# Fitting a minibinder to bacterial dihydrolipoyl dehydrogenase

This site on bacterial dihydrolipoyl dehydrogenase mixes nonpolar side chains, exposed backbone and charges of both signs. A binder has to cover the nonpolar surface while repaying the polar groups for the water it displaces.

Target: MGLTEAQAQEKGLEVQVGKFPFTALGKAQVLAETAGFVKIVGDGKSGQILGVHIIGPRATDLIAVGGLAVELKASMEQLAETIFAHPTISEAVKEAAEDFLGRAIHLPQRKG

Starting binder, 63 residues: MSEAEADRQHRLAESYVKRGEPARAIAVLERILAEVTDAIYRENAEMVLHNVRAGRPPYEQPN

In silico complex, binder last:
Amino acid sequence: MGLTEAQAQEKGLEVQVGKFPFTALGKAQVLAETAGFVKIVGDGKSGQILGVHIIGPRATDLIAVGGLAVELKASMEQLAETIFAHPTISEAVKEAAEDFLGRAIHLPQRKG
Amino acid sequence: MSEAEADRQHRLAESYVKRGEPARAIAVLERILAEVTDAIYRENAEMVLHNVRAGRPPYEQPN
Repeated sequence: MGLTEAQAQEKGLEVQVGKFPFTALGKAQVLAETAGFVKIVGDGKSGQILGVHIIGPRATDLIAVGGLAVELKASMEQLAETIFAHPTISEAVKEAAEDFLGRAIHLPQRKG
Repeated sequence: MSEAEADRQHRLAESYVKRGEPARAIAVLERILAEVTDAIYRENAEMVLHNVRAGRPPYEQPN
């Protein structure tokens, strides 16, 4: 939902990306065996959400959250603060926002 | 391979599976794994490749 990373780059924006794989949500759970990840595209200067994408299975609730966040011009901080109480898959969106903000403590150190 | 290109190739692989062409999907996924550097993209490609090689869907529905 919203701009892809490439589309945001084509507009000359300072693009930053947060990502979180579904496997990182659980250690020995069914979700730990589920391929897929959330990718959030944002403005690196303002922290405004430009796009929310699910690579892999389409979780309808996550798509709706992403669409609303983009439509409302929500910030990454607002998203990181808002989705905490939902099911495990919903937490992937929160964690991707945290990754964008440099606060992802559940992921290995990232390269690049 | 850029993440944008990996995103496109991933959708292509998924399309091949839906069309009953898993060998083509495997080739695409192997290319992603060989050319992408981001750890999340690599882990995802490995999992999808494992599923397709086993004759399973590339992704399970989370709900």

Every structure and every effect on binding described here comes from computation, with no experiment behind it. Each mutant is compared with the parent, the best design up to that point. Substituted residues belong to the binder, and their contact partners to the target.

## Val48→Ile, Tyr59→Met, Pro62→Glu

Val48 grazes target Ala35, Tyr59 lies against Ala35, Gly36, Gly56 and Pro57, and Pro62 rests on Ile89. Once these substitutions are introduced, the design becomes a weaker binder in the prediction. No reliable pose emerges, so blaming the lost tyrosine ring is only a guess.

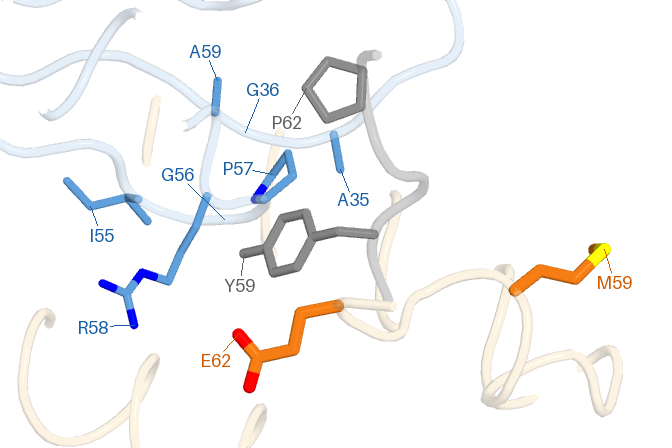
Tyr59→Met and Pro62→Glu overlaid on the parent's pose near target Ala35 and Pro57, with old side chains gray, new ones orange and target residues blue. Only one of the repeated predictions is pictured each time, with dashes for its possible hydrogen bonds; the description keeps to bonds found in a majority of the models.

## His10→Met, Tyr41→Asp, Asn44→Phe, Gln61→Pro

Tyr41 and Asn44 both cover target Phe37. Tyr41 also contacts Lys19 and hydrogen-bonds to Lys39, while Asn44 hydrogen-bonds to the Gly36 backbone. His10 skims Ile55, and Gln61 skims Pro57 and Arg58. Under these substitutions, predicted binding is worse. The pose is uncertain, perhaps because both Phe37 partners change together.

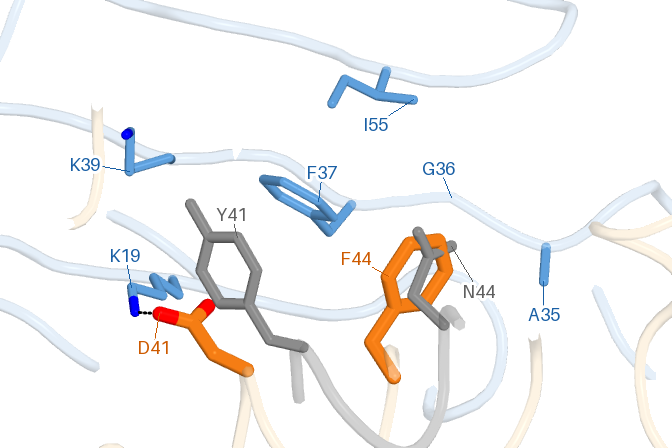
Asn44→Phe and Tyr41→Asp near target Lys19, Gly36, Phe37 and Lys39.

## Ala4→Asp

Ala4, in helix 1, only brushes target Ala6. What is modeled here is an aspartate, and it appears to enhance binding greatly. Asp4 hydrogen-bonds to the backbone of target Glu5 and Ala6 and forms a salt bridge with Lys39. It probably caps the start of a target helix, where free amide groups welcome a carboxylate despite nearby Glu5. Binder Arg11 gains a hydrogen bond to the Ile54 backbone, while Tyr41 and Glu43 lose theirs to Lys39 and Thr23. This mutant becomes the parent.

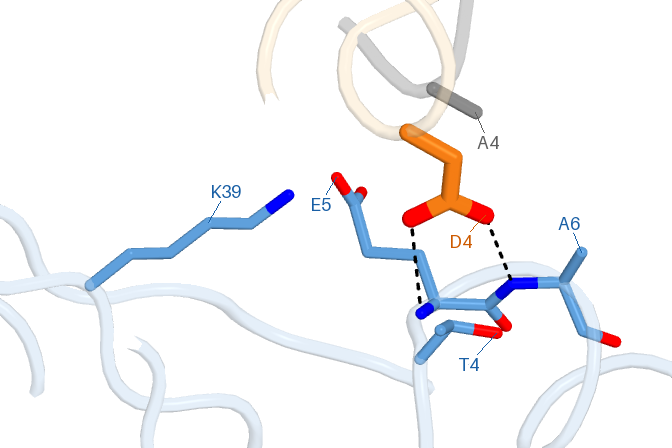
Ala4→Asp beside target Thr4, Glu5, Ala6 and Lys39.

## Glu14→Ala, Pro58→Arg, Pro62→Leu

Glu14 contacts target Ile55 and hydrogen-bonds to the Gly56 backbone, Pro58 shares a backbone hydrogen bond with Ala35, and Pro62 now lacks a steady partner. Compared with the parent, this mutant gives looser predicted binding. Ala14 and Arg58 hold no lasting contacts, and Leu62's light touch on Glu33 and Thr34 seems poor compensation.

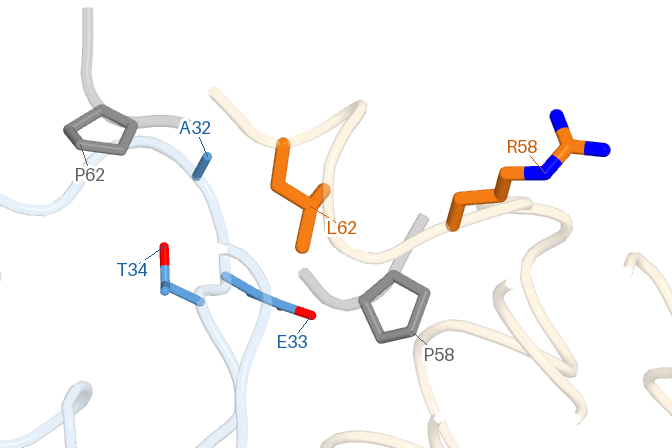
Pro62→Leu and Pro58→Arg near target Ala32, Glu33 and Thr34, with the parent overlaid on the new pose.

## His10→Asn

His10 lies against target Phe37 and Ile55. If it becomes asparagine, the design is expected to bind much worse. The complex cannot be placed reliably. In this parent, a small amide may cover the nonpolar pair less well than a ring.

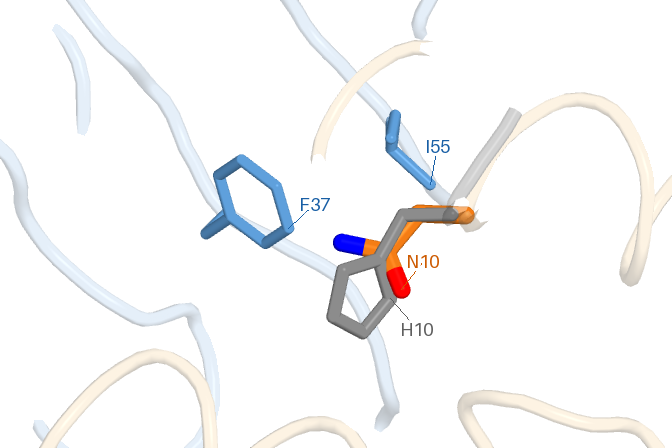
His10→Asn overlaid on the parent's pose beside target Phe37 and Ile55.

## Asp4→Ala, His10→Gln, Pro58→Met

Asp4 holds the target's Glu5–Ala6 backbone and Lys39, His10 covers Phe37 and Ile55, and Pro58 bonds to Ala35. Once all three are replaced, the modeled binder is weaker. Ala4 disengages, Gln10 and Met58 only graze their partners, and binder Arg11 and Asp38 release Ile54 and Arg110. Tyr41 regains its Lys39 bond, apparently too little to offset these losses.

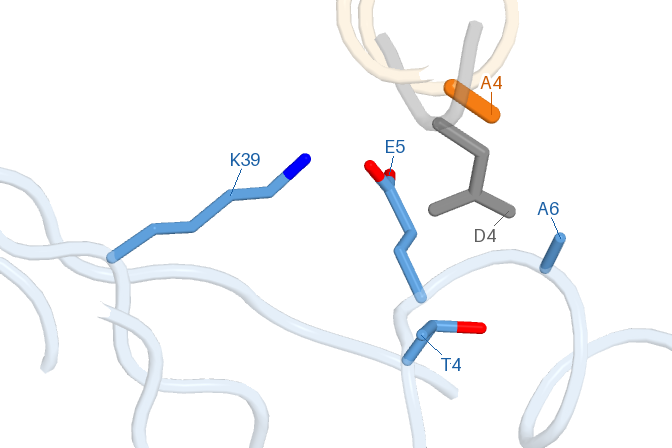
Asp4→Ala beside target Glu5, Ala6 and Lys39.

## Asp4→Ser

Here only Asp4, with its backbone hydrogen bonds and salt bridge, is replaced. Under this substitution, computed binding is far worse. Ser4 merely brushes target Glu5 and Ala6, and binder Arg11 again releases Ile54 as Tyr41 regains Lys39. A hydroxyl seems to lack the reach and charge needed here.

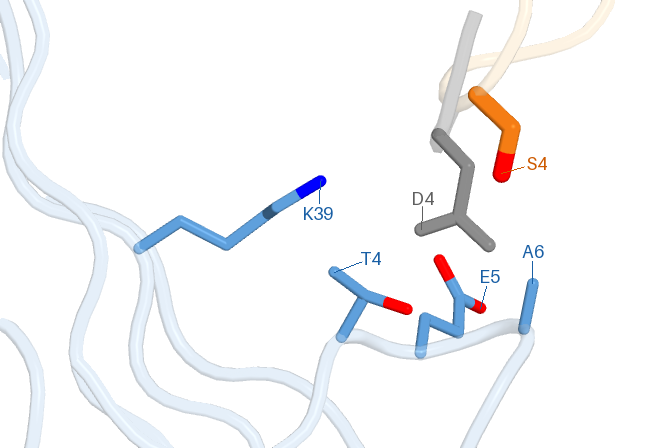
Asp4→Ser beside target Glu5, Ala6 and Lys39.

## Asn44→Phe

Asn44, in helix 3, bonds to the target's Gly36 backbone and rests on Phe37. Modeled alone, phenylalanine appears to impair binding severely. The ring contacts Ala35, Gly36, Phe37 and Ile55 but cannot make the hydrogen bond. Its bulk probably shifts the binder, since Met47 leaves target Thr23, Arg11 loses its Ile54 bond and Gln61 engages Thr34.

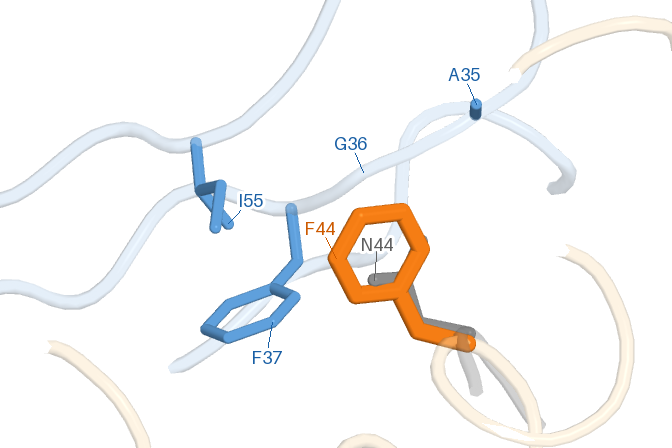
Asn44→Phe among target Ala35, Gly36, Phe37 and Ile55.

## Glu14→Arg, Asn44→His, Glu60→Tyr

Glu14 and Asn44 bond to the target backbone at Gly56 and Gly36, while Glu60 skims Thr34 and Pro57. Relative to the parent, this mutant produces much looser predicted binding. Arg14 and Tyr60 find no steady partners. His44 contacts Phe37 and Ile55 but misses the Gly36 bond, as Phe44 does, suggesting that rings fit poorly here, although histidine's own effect is not isolated.

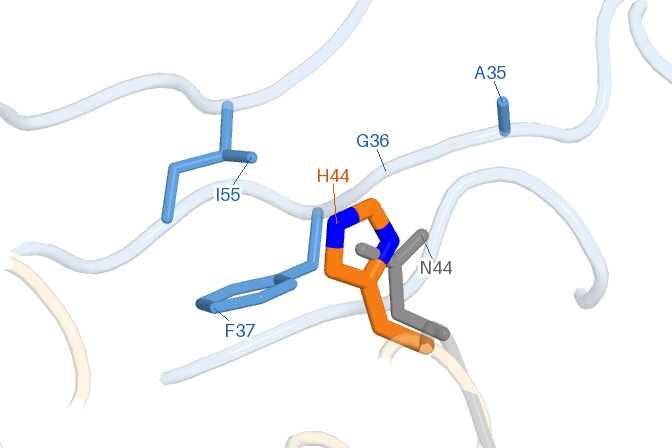
Asn44→His among target Ala35, Gly36, Phe37 and Ile55.

## Glu3→Val, Asp4→Asn, Glu60→Pro

Glu3 pairs with target Lys19 and Lys39, Asp4 with Lys39 and the Glu5–Ala6 backbone, and Glu60 skims Thr34 and Pro57. If these substitutions are made, the design is predicted to bind far worse. No dependable pose results. Removing two acids from beside the lysines is a plausible cause.

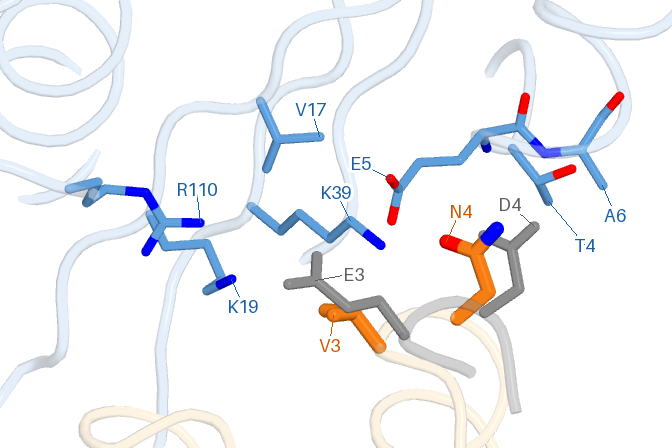
Asp4→Asn and Glu3→Val overlaid on the parent's pose near target Glu5, Lys19 and Lys39.

## Glu3→Lys, Arg11→Gln, Pro58→Lys

Glu3 bridges both target lysines, Arg11 contacts Ile55 and the Ile54 backbone, and Pro58 bonds to Ala35. With these substitutions introduced, the modeled binder becomes much weaker. Its placement is unresolved, but Lys3 would face like charges, and the other replacements may cost backbone bonds.

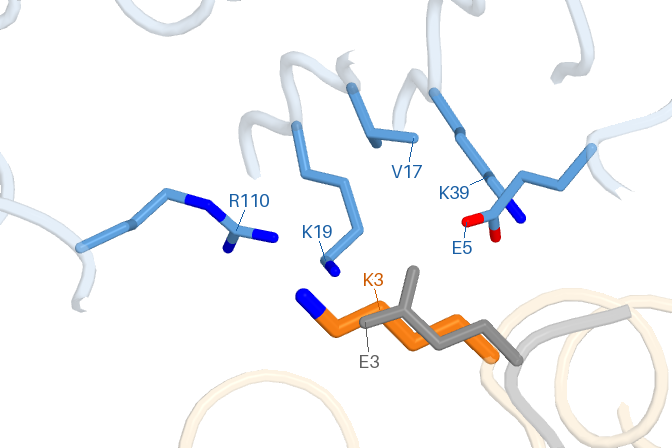
Glu3→Lys overlaid on the parent's pose near target Glu5, Lys19 and Lys39.

## Glu3→Gln

Glu3 pairs with target Lys19 and Lys39 but also sits near the negative Glu5. Under this substitution, predicted binding is essentially unaffected. Gln3 lightly touches all three and Val17, so relief from repulsion may balance the lost salt bridges. The parent keeps Glu3.

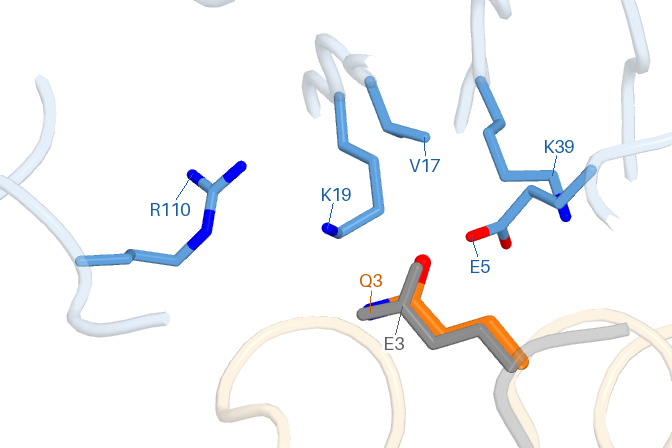
Glu3→Gln near target Glu5, Val17, Lys19 and Lys39.

## Arg11→Thr, Asp38→Tyr, Ile40→Tyr

Arg11 holds target Ile54 and Ile55, Asp38 pairs with Lys19 and Arg110, and Ile40 nestles against Lys19, Pro21 and Phe37. Modeled together, the substitutions appear to impair binding greatly. There is no trustworthy pose, and lost polar bonds or crowding by the tyrosines could each contribute.

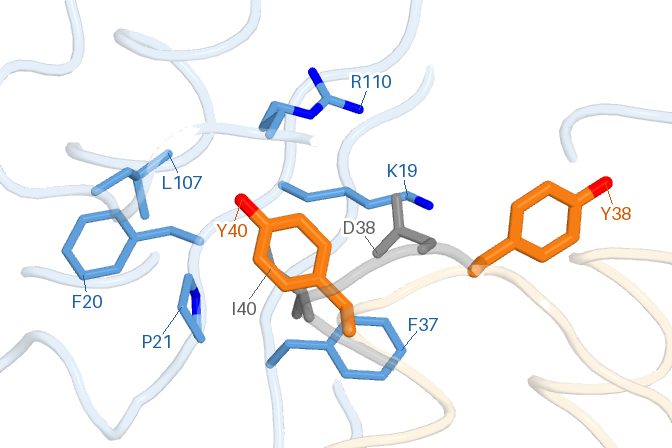
Ile40→Tyr and Asp38→Tyr near target Lys19, Pro21, Phe37 and Arg110.

## Glu3→Arg, Asp7→Glu, Glu14→Ser, Val48→Pro

Glu3 and Asp7 engage the target's lysines, Glu14 contacts Ile55 and Gly56, and Val48 grazes Ala35. Against the parent, this mutant yields far looser computed binding. Its pose is undetermined. Arg3 may repel the lysines, and proline may disrupt helix 3.

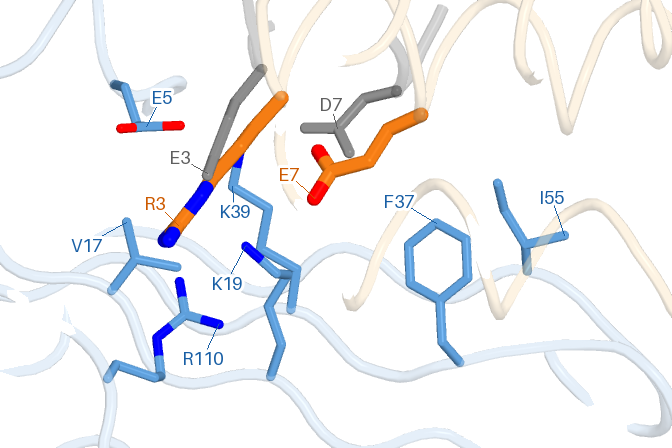
Glu3→Arg and Asp7→Glu overlaid on the parent's pose near target Lys19 and Lys39.

## His10→Asn, Lys18→Arg, Glu60→Gln, Gln61→Pro

His10 covers target Phe37 and Ile55, Lys18 has no steady partner, Glu60 skims Thr34 and Pro57, and Gln61 brushes Leu31. If all four are replaced, the design is expected to bind better. Pro61 settles on Pro57, and binder Pro62 on Leu31, possibly through a stiffer tail. Asn10 and Gln60 make only light contact, and Arg18 nothing lasting. The contacts do not explain why Asn10, so costly alone, is tolerated here. All four substitutions enter the new parent.

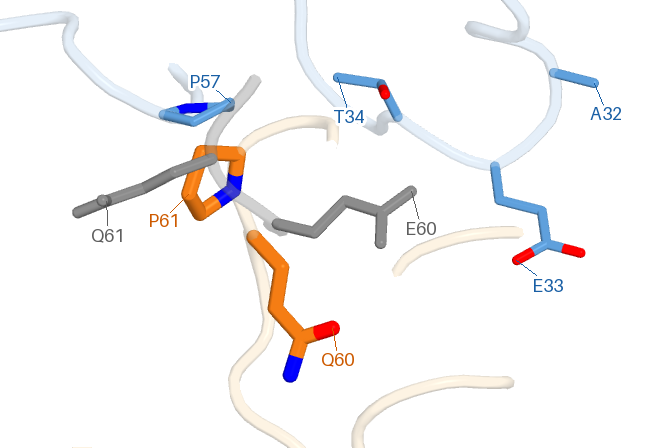
Gln61→Pro and Glu60→Gln near target Glu33, Thr34 and Pro57.

## Tyr59→Ser

Tyr59 reaches from the tail across target Ala35, Gly36, Ile55, Gly56 and Pro57. Once serine is introduced, the predicted binder is weaker. Ser59 holds nothing, and binder Pro61 and Pro62 lose their packing, although helix 1 gains contacts with Ile55 and Gly56. The ring probably anchors the tail.

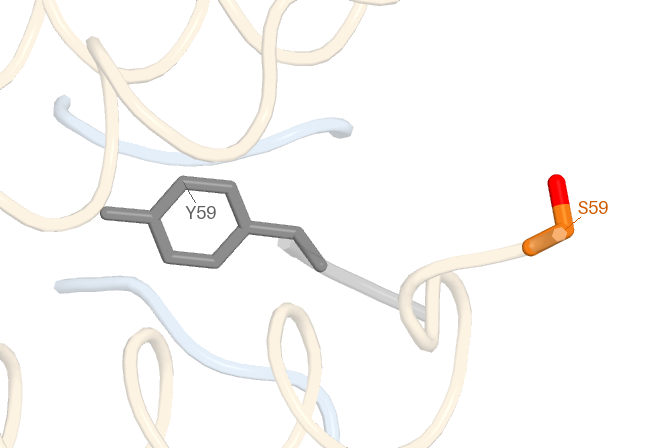
Tyr59→Ser, with the parent overlaid on the new pose.

## Ile40→Lys

Ile40 sits against target Lys19, Pro21 and Phe37. Under this substitution, modeled binding is much worse. No convincing pose is found. Lysine would put a positive charge on a largely nonpolar patch beside Lys19, a likely mismatch.

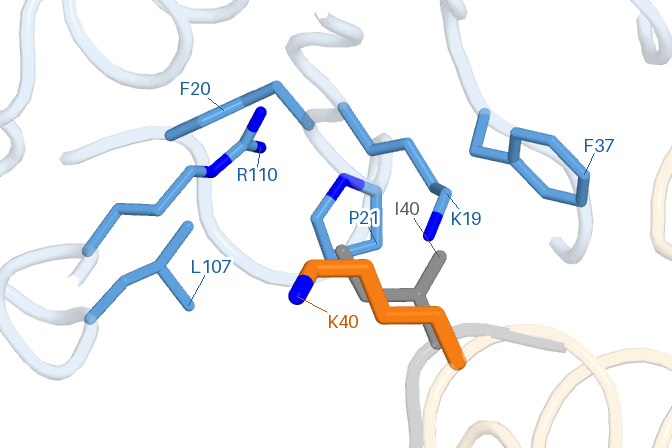
Ile40→Lys near target Lys19, Pro21 and Phe37.

## Gln60→Leu

Gln60 skims target Thr34 and Pro57. Modeling leucine here appears to leave binding about the same. Leu60 keeps those light contacts while binder Pro61 loses its packing on Pro57. Position 60 seems too peripheral to reward hydrophobicity, and the parent retains Gln60.

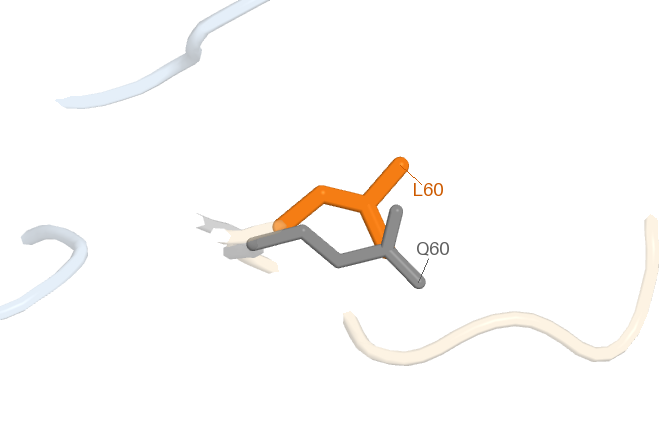
Gln60→Leu in the binder.

## Glu3→Asp, Ala39→Phe, Glu43→Gln

Glu3 now pairs only with target Lys19 and remains near Glu5. Binder Ala39 lacks a steady partner, and Glu43 grazes Pro21 and Thr23. Compared with the parent, this mutant produces tighter predicted binding and replaces it. Each new residue has essentially its predecessor's contacts, leaving the gain unexplained.

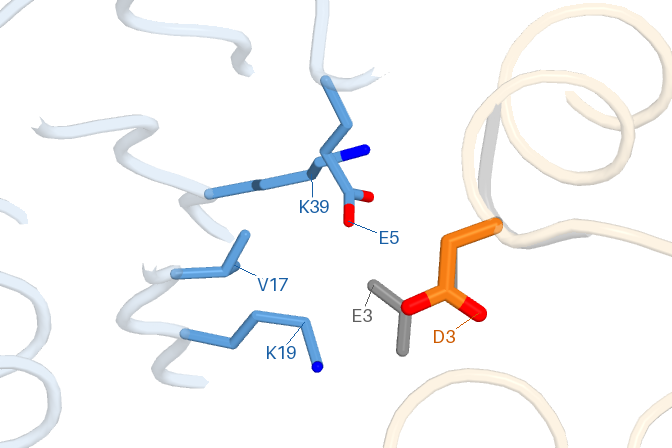
Glu3→Asp near target Glu5, Val17, Lys19 and Lys39.

## What this target wants from a binder

The best design carries Glu3→Asp, Ala4→Asp, His10→Asn, Lys18→Arg, Ala39→Phe, Glu43→Gln, Glu60→Gln and Gln61→Pro. It has a confidently modeled interface and is predicted to bind far better than the start.

Final binder: MSDDEADRQNRLAESYVRRGEPARAIAVLERILAEVTDFIYRQNAEMVLHNVRAGRPPYQPPN

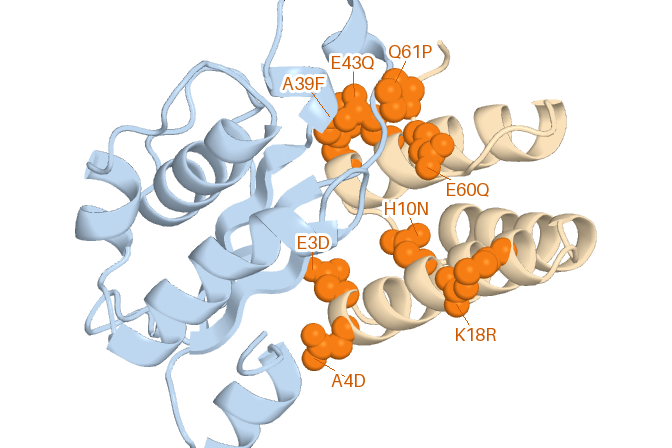
The final complex, with the target pale blue, the binder pale orange and side chains that differ from the start as orange spheres.

The predictions favor aspartate at binder position 4, where it meets the target's Glu5–Ala6 backbone and Lys39. Binder Asp3, Asp7 and Asp38 also pair with the target's lysines, though neutral glutamine is tolerated at position 3.

Around target Phe37, they favor nonpolar Ile40 and a compact hydrogen-bonding Asn44. Tyr41 and Met47 extend this face, but neither is tested alone. In the tail, aromatic Tyr59 covers the target's glycine-containing loops, with Pro61 alongside, while position 60 appears permissive.

The predictions disfavor alanine or serine at position 4, lysine at 40, phenylalanine at 44 and serine at 59. Positive charge at 3 and histidine at 44 are suspect on the evidence of combined substitutions only, and the cost of asparagine at 10 seems to depend on the rest of the binder.